How a nanobody's grip on a Bacteroidota endonuclease changes under mutation

The target is a putative endonuclease from Bacteroidota, and the chain used here may be only one domain of it. The binder is a nanobody, and residues are numbered sequentially along each chain as shown.

Target sequence: MFYVYILYSESLNVYYKGFTSNVEGRLESHLLGKSDFTSKAKDWKLVYTMDFETKRLALVEEKRLKKLNRASIEKIIAK

Starting nanobody: DVQLQASGGGSVQAGGSLRLSCVASQNSIGSGYSGWYRQVPGSQRERVALIIARFTIYAGSVEGRFTISRDNAKNSIYLQMNNLKPEDSAVYYCRASYGGVYWGQGTQVTVSS

Predicted complex (target, then binder):
Amino acid sequence: MFYVYILYSESLNVYYKGFTSNVEGRLESHLLGKSDFTSKAKDWKLVYTMDFETKRLALVEEKRLKKLNRASIEKIIAK
Amino acid sequence: DVQLQASGGGSVQAGGSLRLSCVASQNSIGSGYSGWYRQVPGSQRERVALIIARFTIYAGSVEGRFTISRDNAKNSIYLQMNNLKPEDSAVYYCRASYGGVYWGQGTQVTVSS
Repeated sequence: MFYVYILYSESLNVYYKGFTSNVEGRLESHLLGKSDFTSKAKDWKLVYTMDFETKRLALVEEKRLKKLNRASIEKIIAK
Repeated sequence: DVQLQASGGGSVQAGGSLRLSCVASQNSIGSGYSGWYRQVPGSQRERVALIIARFTIYAGSVEGRFTISRDNAKNSIYLQMNNLKPEDSAVYYCRASYGGVYWGQGTQVTVSS
């Protein structure tokens, strides 16, 4: 399984979009601020995730999320 | 081939509590995506709560009242529902991922005012 996710930092007021097949390794590193971009804050939280059976489907969705404006992202999170 | 069996629904008065259980037929649920959804007739199934690894996400309408949990030793996911409201009435479905996506059959929750 492959997972697309959105993290939010209240202190930065920023959404971060990514994908992984390694939830415990990769997603935890981001939330602990140990990755390049996510090291900019310590208050990251998971606000959205979706699973996909193939990497191709996950990458298509990640690319779509990265093109959306904030209002559209907030609609996805609220649903 | 994984089968999910949901249980714990029933009728309660507003303000009451219920605990839903969902048991998988395999020995492990893993750390993947698991969740609870609900559906009122004529509407789309909506996500209520999910758990992935140790992280949880809740719908805004249930945050602070519902708690999702997972017990991998028992191949189970749970939804503790507190301070229930009439608008929480629905069929509740569990969903999980084990290399594919699997759905439970649903359990009815009815909250009377």

Nobody has made or tested any of these binders: the structures are computed, and so is every statement about binding.

In the starting model, the nanobody sits across a strand surface and the neighbouring helices of the target. From its second loop, Ile52 packs against the target's Tyr3 and Val23, Phe55 reaches Glu28, Leu31 and Leu46, and Ile57 lies along Leu46, Val47 and Tyr48. Leu50 rests on Thr49. In the first loop, Tyr33 packs on Tyr3, Thr49 and Asp51, while Ser31 touches Glu24. The third loop brings polar contacts: Arg95 forms a salt bridge with Asp51, and Ser97 hydrogen-bonds to the same aspartate and packs on Met1. Framework Arg47 hydrogen-bonds to the backbone of Thr49. The middle of this interface is thus largely apolar, with charge at one side. This design is the first incumbent.

The first variant carries I52L and I57L, both in the second loop. After these mutations, the binder is predicted to hold on to the target more tightly than the incumbent does. Ile52 touched the target's Tyr3 and Val23; Leu52 keeps both and adds Leu27 and Thr49. Leu57 repeats the contacts of Ile57. The broader apolar packing at 52 may help, though the pair was not separated. Both leucines are carried forward.

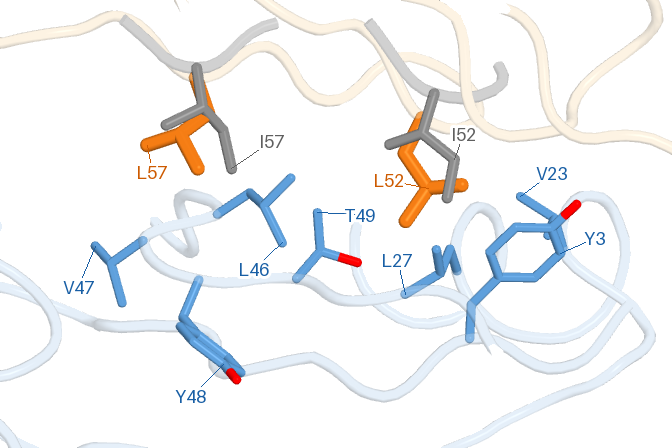
I52L and I57L in close-up, with the old side chains gray, the new ones orange, and the target's Tyr3, Val23, Leu27, Leu46, Val47, Tyr48 and Thr49 blue. These views use one predicted model apiece and draw its polar contacts as dashes; the description keeps to bonds found in a majority of the models.

Next come Y33T in the first loop and G99M in the third. According to the prediction, this variant is worse at holding the target, so the incumbent stays. Tyr33 packed on the target's Tyr3 and Thr49, whereas Thr33 only grazes Tyr3 and Asp51. Met99 makes no more of Met1 than Gly99 did. The likeliest reason is that threonine is too small to replace the lost packing.

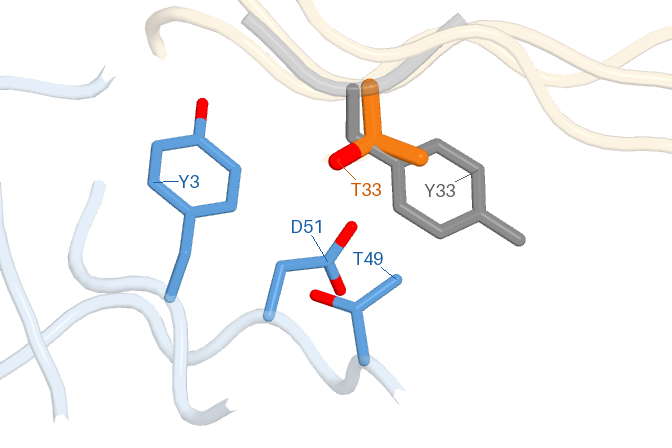
Y33T in close-up, with the target's Tyr3, Thr49 and Asp51.

The following variant combines L57F and S97T. For it, predicted affinity relative to the incumbent falls steeply, and neither mutation is kept. Leu57 had packed on the target's Leu46, Val47 and Tyr48, and Ser97 had hydrogen-bonded to Tyr3 and Asp51. The model gives no trustworthy placement for the variant, so its new contacts cannot be read. Both replacements are larger, and crowding is a possible cause, but the two are not separated.

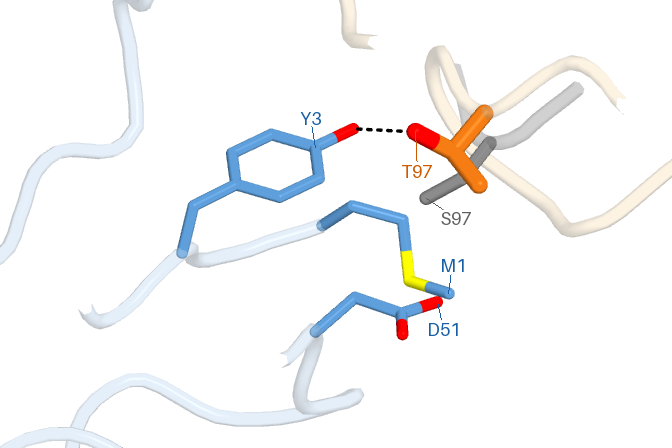
S97T in close-up, with the target's Met1, Tyr3 and Asp51.

A53L and R54Y are then tried side by side in the second loop. With them applied, binding is presumably much reduced, and the incumbent is unchanged. Ala53 packed on the target's Leu27, and Arg54 formed a salt bridge with Glu28. The variant's pose is too uncertain to show what replaces these. Leucine may be too bulky where alanine fits, but the contacts cannot confirm this.

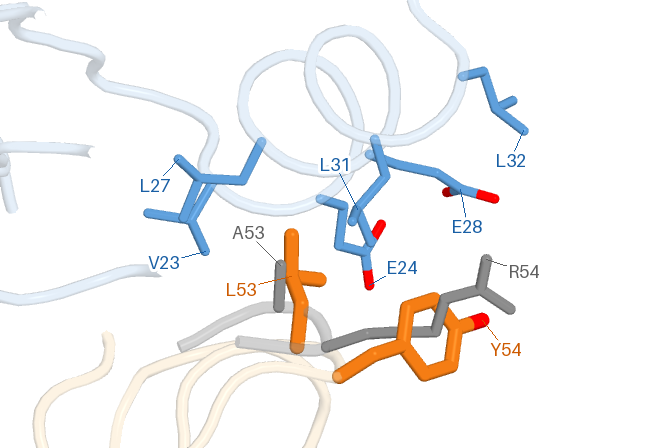
A53L and R54Y in close-up, with the target's Val23, Glu24, Leu27, Glu28, Leu31 and Leu32.

Another variant pairs L50K in the second loop with G100I in the third. Should the binder carry both, its affinity for the target is expected to fall sharply; neither is retained. Leu50 packed on the target's Thr49, and Gly100 merely brushed Met1. No dependable pose emerges for Lys50 or Ile100. Burying a charged lysine without a partner would be costly, which may be part of the explanation.

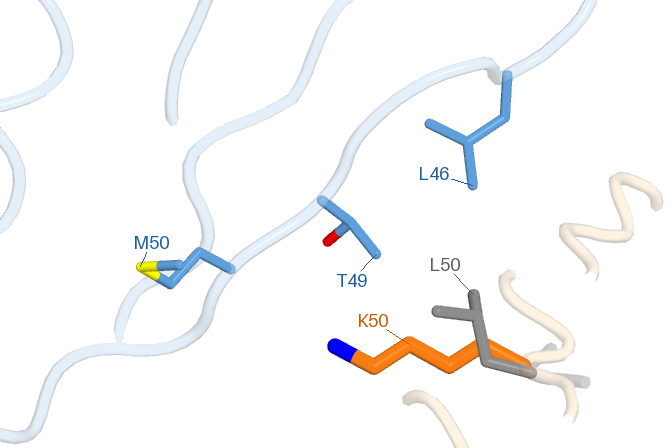
L50K in close-up, with the target's Leu46, Thr49 and Met50.

G32Y and L52R come next. After these mutations, the binder is predicted to hold on far more loosely than the incumbent does, and they are dropped. Gly32 had only a light touch on the target's Tyr3, but Leu52 packed on Tyr3, Val23, Leu27 and Thr49. Where the new side chains settle is unclear. Arginine brings a positive charge to a mostly apolar pocket, a plausible source of the loss, though Tyr32 may contribute.

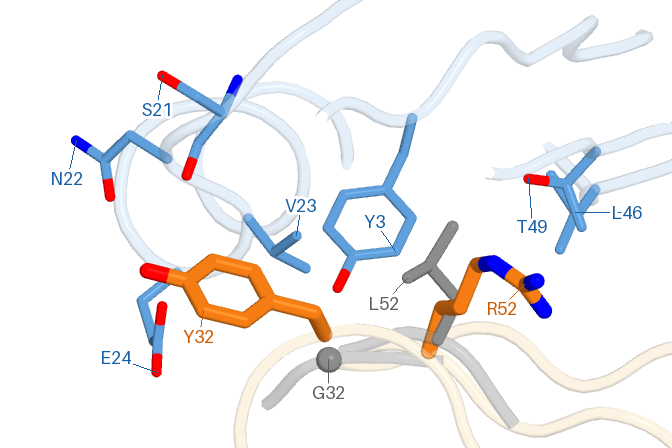
L52R and G32Y laid onto the earlier design's pose, with the target's Tyr3, Ser21, Asn22, Val23, Glu24, Leu46 and Thr49.

The next variant changes the first loop twice, with G30F and Y33L. According to the prediction, it is much better at holding the target, and it becomes the incumbent. Leu33 packs on the target's Tyr3, Thr49 and Asp51, so it keeps the contacts of Tyr33 and gains the aspartate. Neither Gly30 nor Phe30 has a steady contact with the target. Leu50 loses its packing on Thr49, and one hydrogen bond from Ser97 to Tyr3 goes. An apolar residue seems to suit position 33, but the contacts do not explain so large a gain, and the share due to Phe30 is unknown.

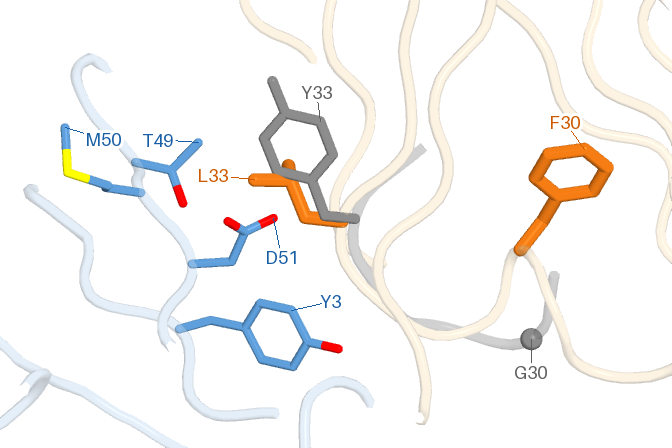
Y33L and G30F in close-up, with the target's Tyr3, Thr49, Met50 and Asp51.

L52A and R54G now trim two second-loop side chains. For this variant, predicted affinity relative to the incumbent drops a long way, and both mutations are discarded. Leu52 packed on the target's Tyr3, Val23, Leu27 and Leu46; Arg54 paired with Glu28 and lay against Leu31. The variant has no reliable pose. Alanine is too short to fill the space leucine occupied, which probably hurts, although the effect of Gly54 is mixed in.

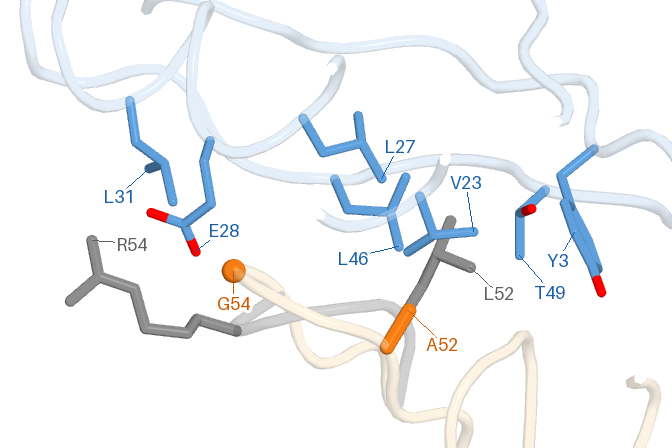
L52A and R54G laid onto the earlier design's pose, with the target's Tyr3, Val23, Leu27, Glu28, Leu31, Leu46 and Thr49.

L33Y and L57I restore the starting residues at both positions, while Phe30 and Leu52 remain. With them applied, binding is presumably much reduced, and the incumbent keeps its leucines. Tyr33 holds the target's Tyr3, Thr49 and Asp51 and even adds Met50, and Ile57 has the same neighbours as Leu57. Nearby, however, Leu52 and Ala53 both lose their packing on Leu27. That disturbance may matter, but the direct contacts at 33 and 57 do not account for the fall.

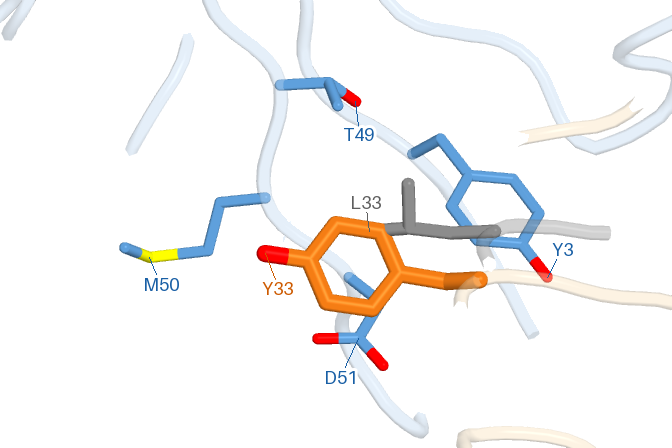
L33Y in close-up, with the target's Tyr3, Thr49, Met50 and Asp51.

A subtler pair follows, L52M and S97V. Should the binder carry it, its affinity for the target is expected to fall sharply, so the incumbent stands. Met52 still packs on the target's Tyr3, Val23 and Leu27, exchanging Leu46 for Thr49. Val97 keeps its backbone hydrogen bond to Tyr3 and packs on Met1, Tyr3 and Asp51, but the hydrogen bond to Asp51 is gone. Valine has no polar group in its side chain to replace it, a likely part of the cost.

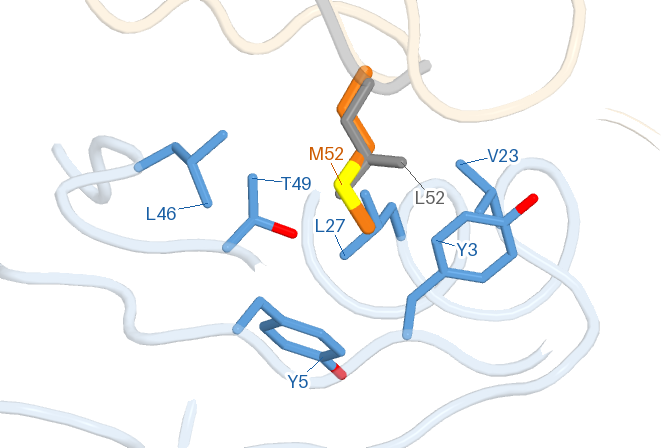
L52M in close-up, with the target's Tyr3, Tyr5, Val23, Leu27, Leu46 and Thr49.

L52Y and L57Y put two aromatic rings into the second loop. After these mutations, the binder is predicted to hold on far more loosely than the incumbent does, and neither is adopted. The leucines had covered the target's Tyr3, Val23, Leu27 and Leu46 from position 52, and Leu46, Val47 and Tyr48 from position 57. The variant's placement is not settled. Tyrosine is larger and more polar than leucine, so a poor fit is the natural suspicion.

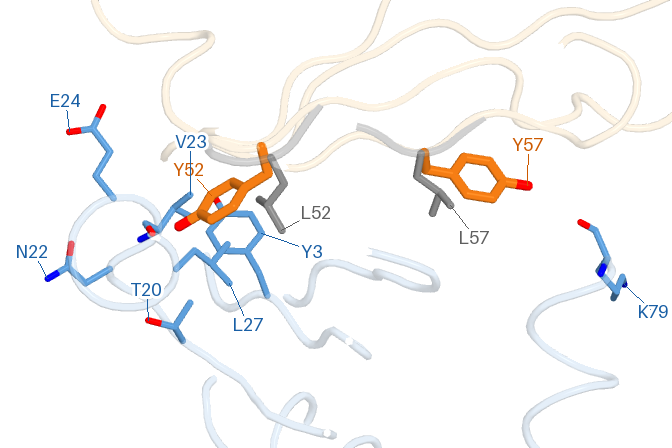
L52Y and L57Y laid onto the earlier design's pose, with the target's Tyr3, Thr20, Asn22, Val23, Glu24, Leu27 and Lys79.

The next combination is R54W with S97M. According to the prediction, it is much worse at holding the target, and the incumbent is kept. Arg54 had its salt bridge with the target's Glu28 and packing on Leu31, while Ser97 hydrogen-bonded to Tyr3 through its backbone and also to Asp51. No contacts can be trusted in the new model. Methionine cannot supply serine's hydroxyl, which may explain some of the loss; the role of Trp54 stays open.

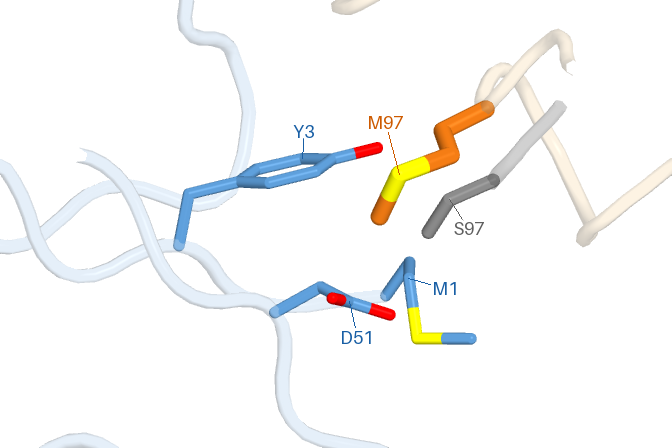
S97M in close-up, with the target's Met1, Tyr3 and Asp51.

R54Y returns, this time with R95N in the third loop. For this variant, predicted affinity relative to the incumbent falls heavily, and the mutations are not carried on. Arg54 faced the target's Glu28 and Leu31, and Arg95 formed a salt bridge with Asp51. The variant again lacks a clear pose. Asparagine is uncharged and cannot form that salt bridge, so its loss is a reasonable, if partial, explanation.

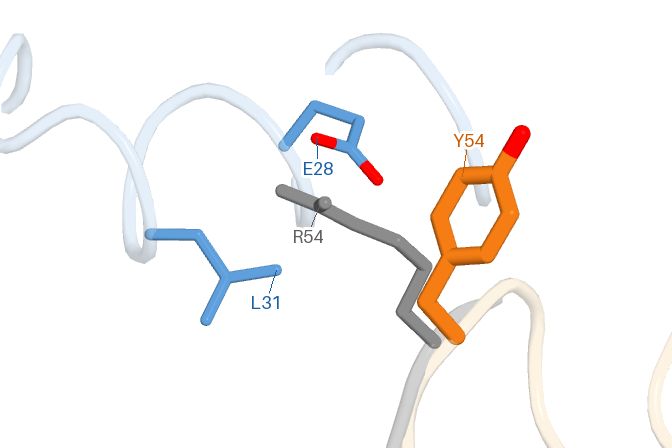
R54Y laid onto the earlier design's pose, with the target's Glu28 and Leu31.

L50I and T56V are both modest changes of shape or polarity. With them applied, binding to the target is presumably maintained, and the incumbent is left as it was. Ile50 packs on the target's Thr49, which Leu50 only skimmed, and Val56 has the same faint contact with Leu46 as Thr56. Leu57 loses its packing on Tyr48. Small gains and losses may cancel here.

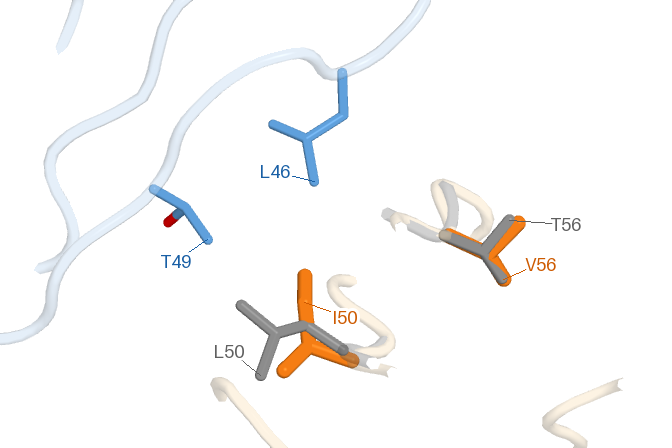
L50I and T56V in close-up, with the target's Leu46 and Thr49.

L33I and F55Y come next. Should the binder carry them, its affinity for the target is expected to fall sharply; both are rejected. Ile33 keeps the contacts of Leu33 with the target's Tyr3, Thr49 and Asp51 and adds Met50. Phe55 had packed on Leu7, Leu27, Leu31, Lys45 and Leu46, but Tyr55 retains only Leu31 and Leu46. Tyrosine's hydroxyl probably sits poorly in such an apolar setting, though Ile33 is not cleared of blame.

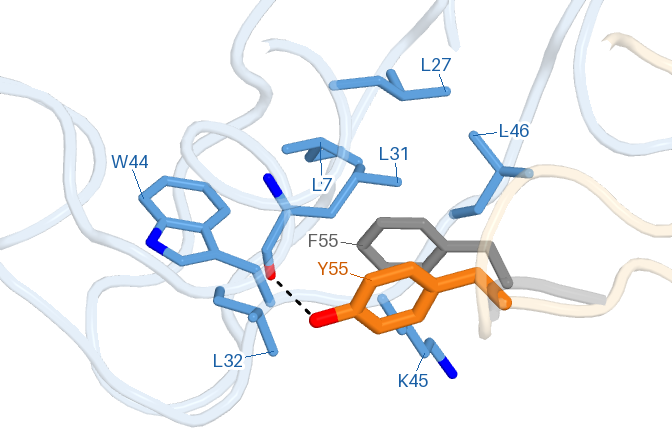
F55Y in close-up, with the target's Leu7, Leu27, Leu31, Leu32, Trp44, Lys45 and Leu46.

G32E in the first loop is paired with Y98P in the third. After these mutations, the binder is predicted to hold on far more loosely than the incumbent does, and it goes no further. Glu32 gains a hydrogen bond and packing with the target's Tyr3, where Gly32 had only slight contact. Pro98 loses Tyr98's light touches on Met1 and Tyr3. Meanwhile Leu52 no longer packs on Tyr3, nor Ser97 on Asp51. The new hydrogen bond evidently does not offset the disruption around it.

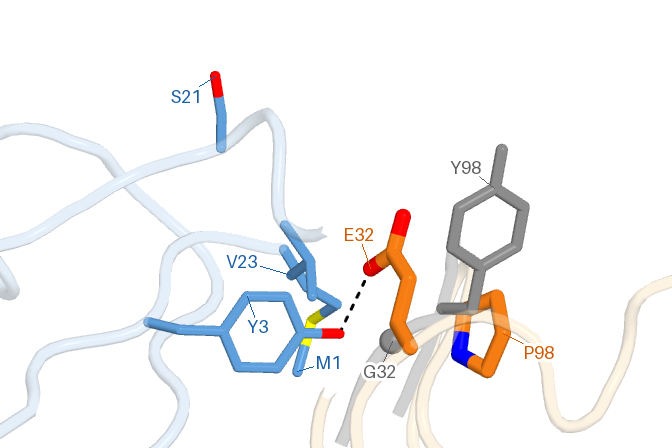
G32E and Y98P in close-up, with the target's Met1, Tyr3, Ser21 and Val23.

R95E and S97R shift the positive charge within the third loop. According to the prediction, this variant is much worse at holding the target, and the incumbent remains. Arg97 does form a salt bridge with the target's Asp51, as Arg95 did, but Glu95 has no steady contact. Leu33 loses Tyr3, and Leu52 and Ala53 lose Leu27. A negative residue at 95 would be repelled by the nearby aspartate, which probably contributes.

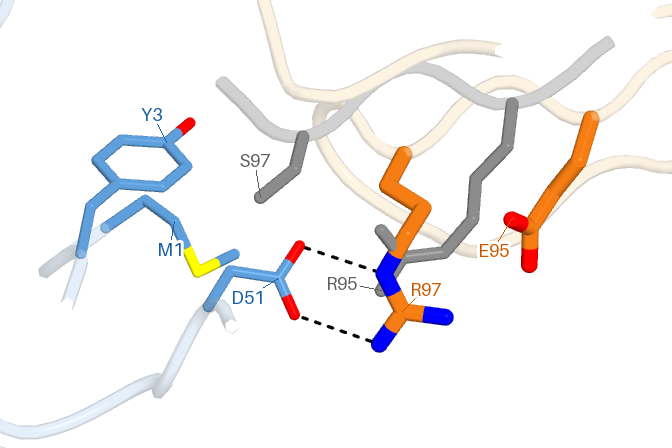
S97R and R95E in close-up, with the target's Met1, Tyr3 and Asp51.

A53G and R54P reshape the tip of the second loop. For this variant, predicted affinity relative to the incumbent rises, and both mutations are taken up. Gly53 barely meets the target's Val23, where Ala53 packed on Leu27. Pro54 gives up the salt bridge with Glu28 but packs on Leu27 and Leu31. A compact apolar residue may suit this helical surface better than a charged one, though Gly53 could also be responsible.

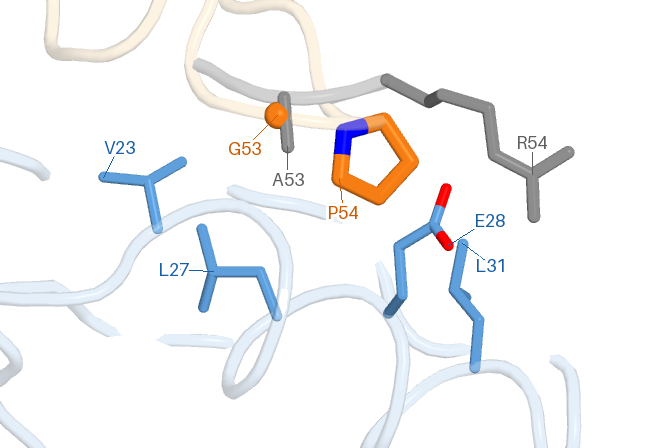
R54P and A53G in close-up, with the target's Val23, Leu27, Glu28 and Leu31.

That last variant is the overall best, with a predicted affinity far above that of the starting design and a confidently modelled interface. It carries G30F, Y33L, I52L, A53G, R54P and I57L.

Final nanobody: DVQLQASGGGSVQAGGSLRLSCVASQNSIFSGLSGWYRQVPGSQRERVALILGPFTLYAGSVEGRFTISRDNAKNSIYLQMNNLKPEDSAVYYCRASYGGVYWGQGTQVTVSS

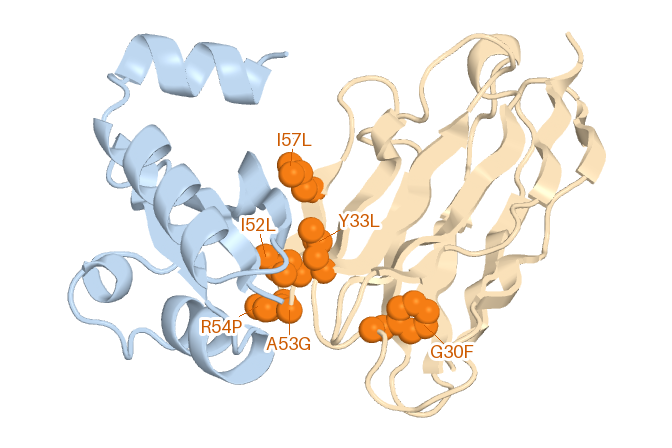
The whole final complex, with the target pale blue, the binder pale orange, and the side chains that differ from the start shown as orange spheres.

For this target, the predictions favor an apolar core from the binder's second loop. Leucine at 52 meets the target's Tyr3, Val23, Leu27 and Leu46; alanine, arginine, tyrosine and methionine all accompany large predicted losses there, each alongside another mutation. Leucine at 57 covers Leu46, Val47 and Tyr48, and phenylalanine, tyrosine and isoleucine fare badly in their combinations. Phenylalanine at 55 spans the helix and strand residues, and adding a hydroxyl looks unwise. Position 50 seems to accept leucine or isoleucine, but lysine is a poor prospect.

At 33, leucine is favored over threonine and probably over tyrosine; the case against isoleucine is confounded by F55Y. At the loop tip, glycine at 53 with proline at 54 is the favored pair, so the salt bridge from Arg54 to Glu28 appears dispensable in that setting. In the third loop, it is prudent to keep Arg95 opposite the target's Asp51, and to keep Ser97, which is small and hydrogen-bonds to that aspartate; every replacement tried at either position comes with a predicted loss. What to avoid, then, is unpaired charge or excess bulk in the apolar core, and a negative charge facing Asp51. An added contact is no guarantee of a gain, since several variants make new ones and are still predicted to bind much worse.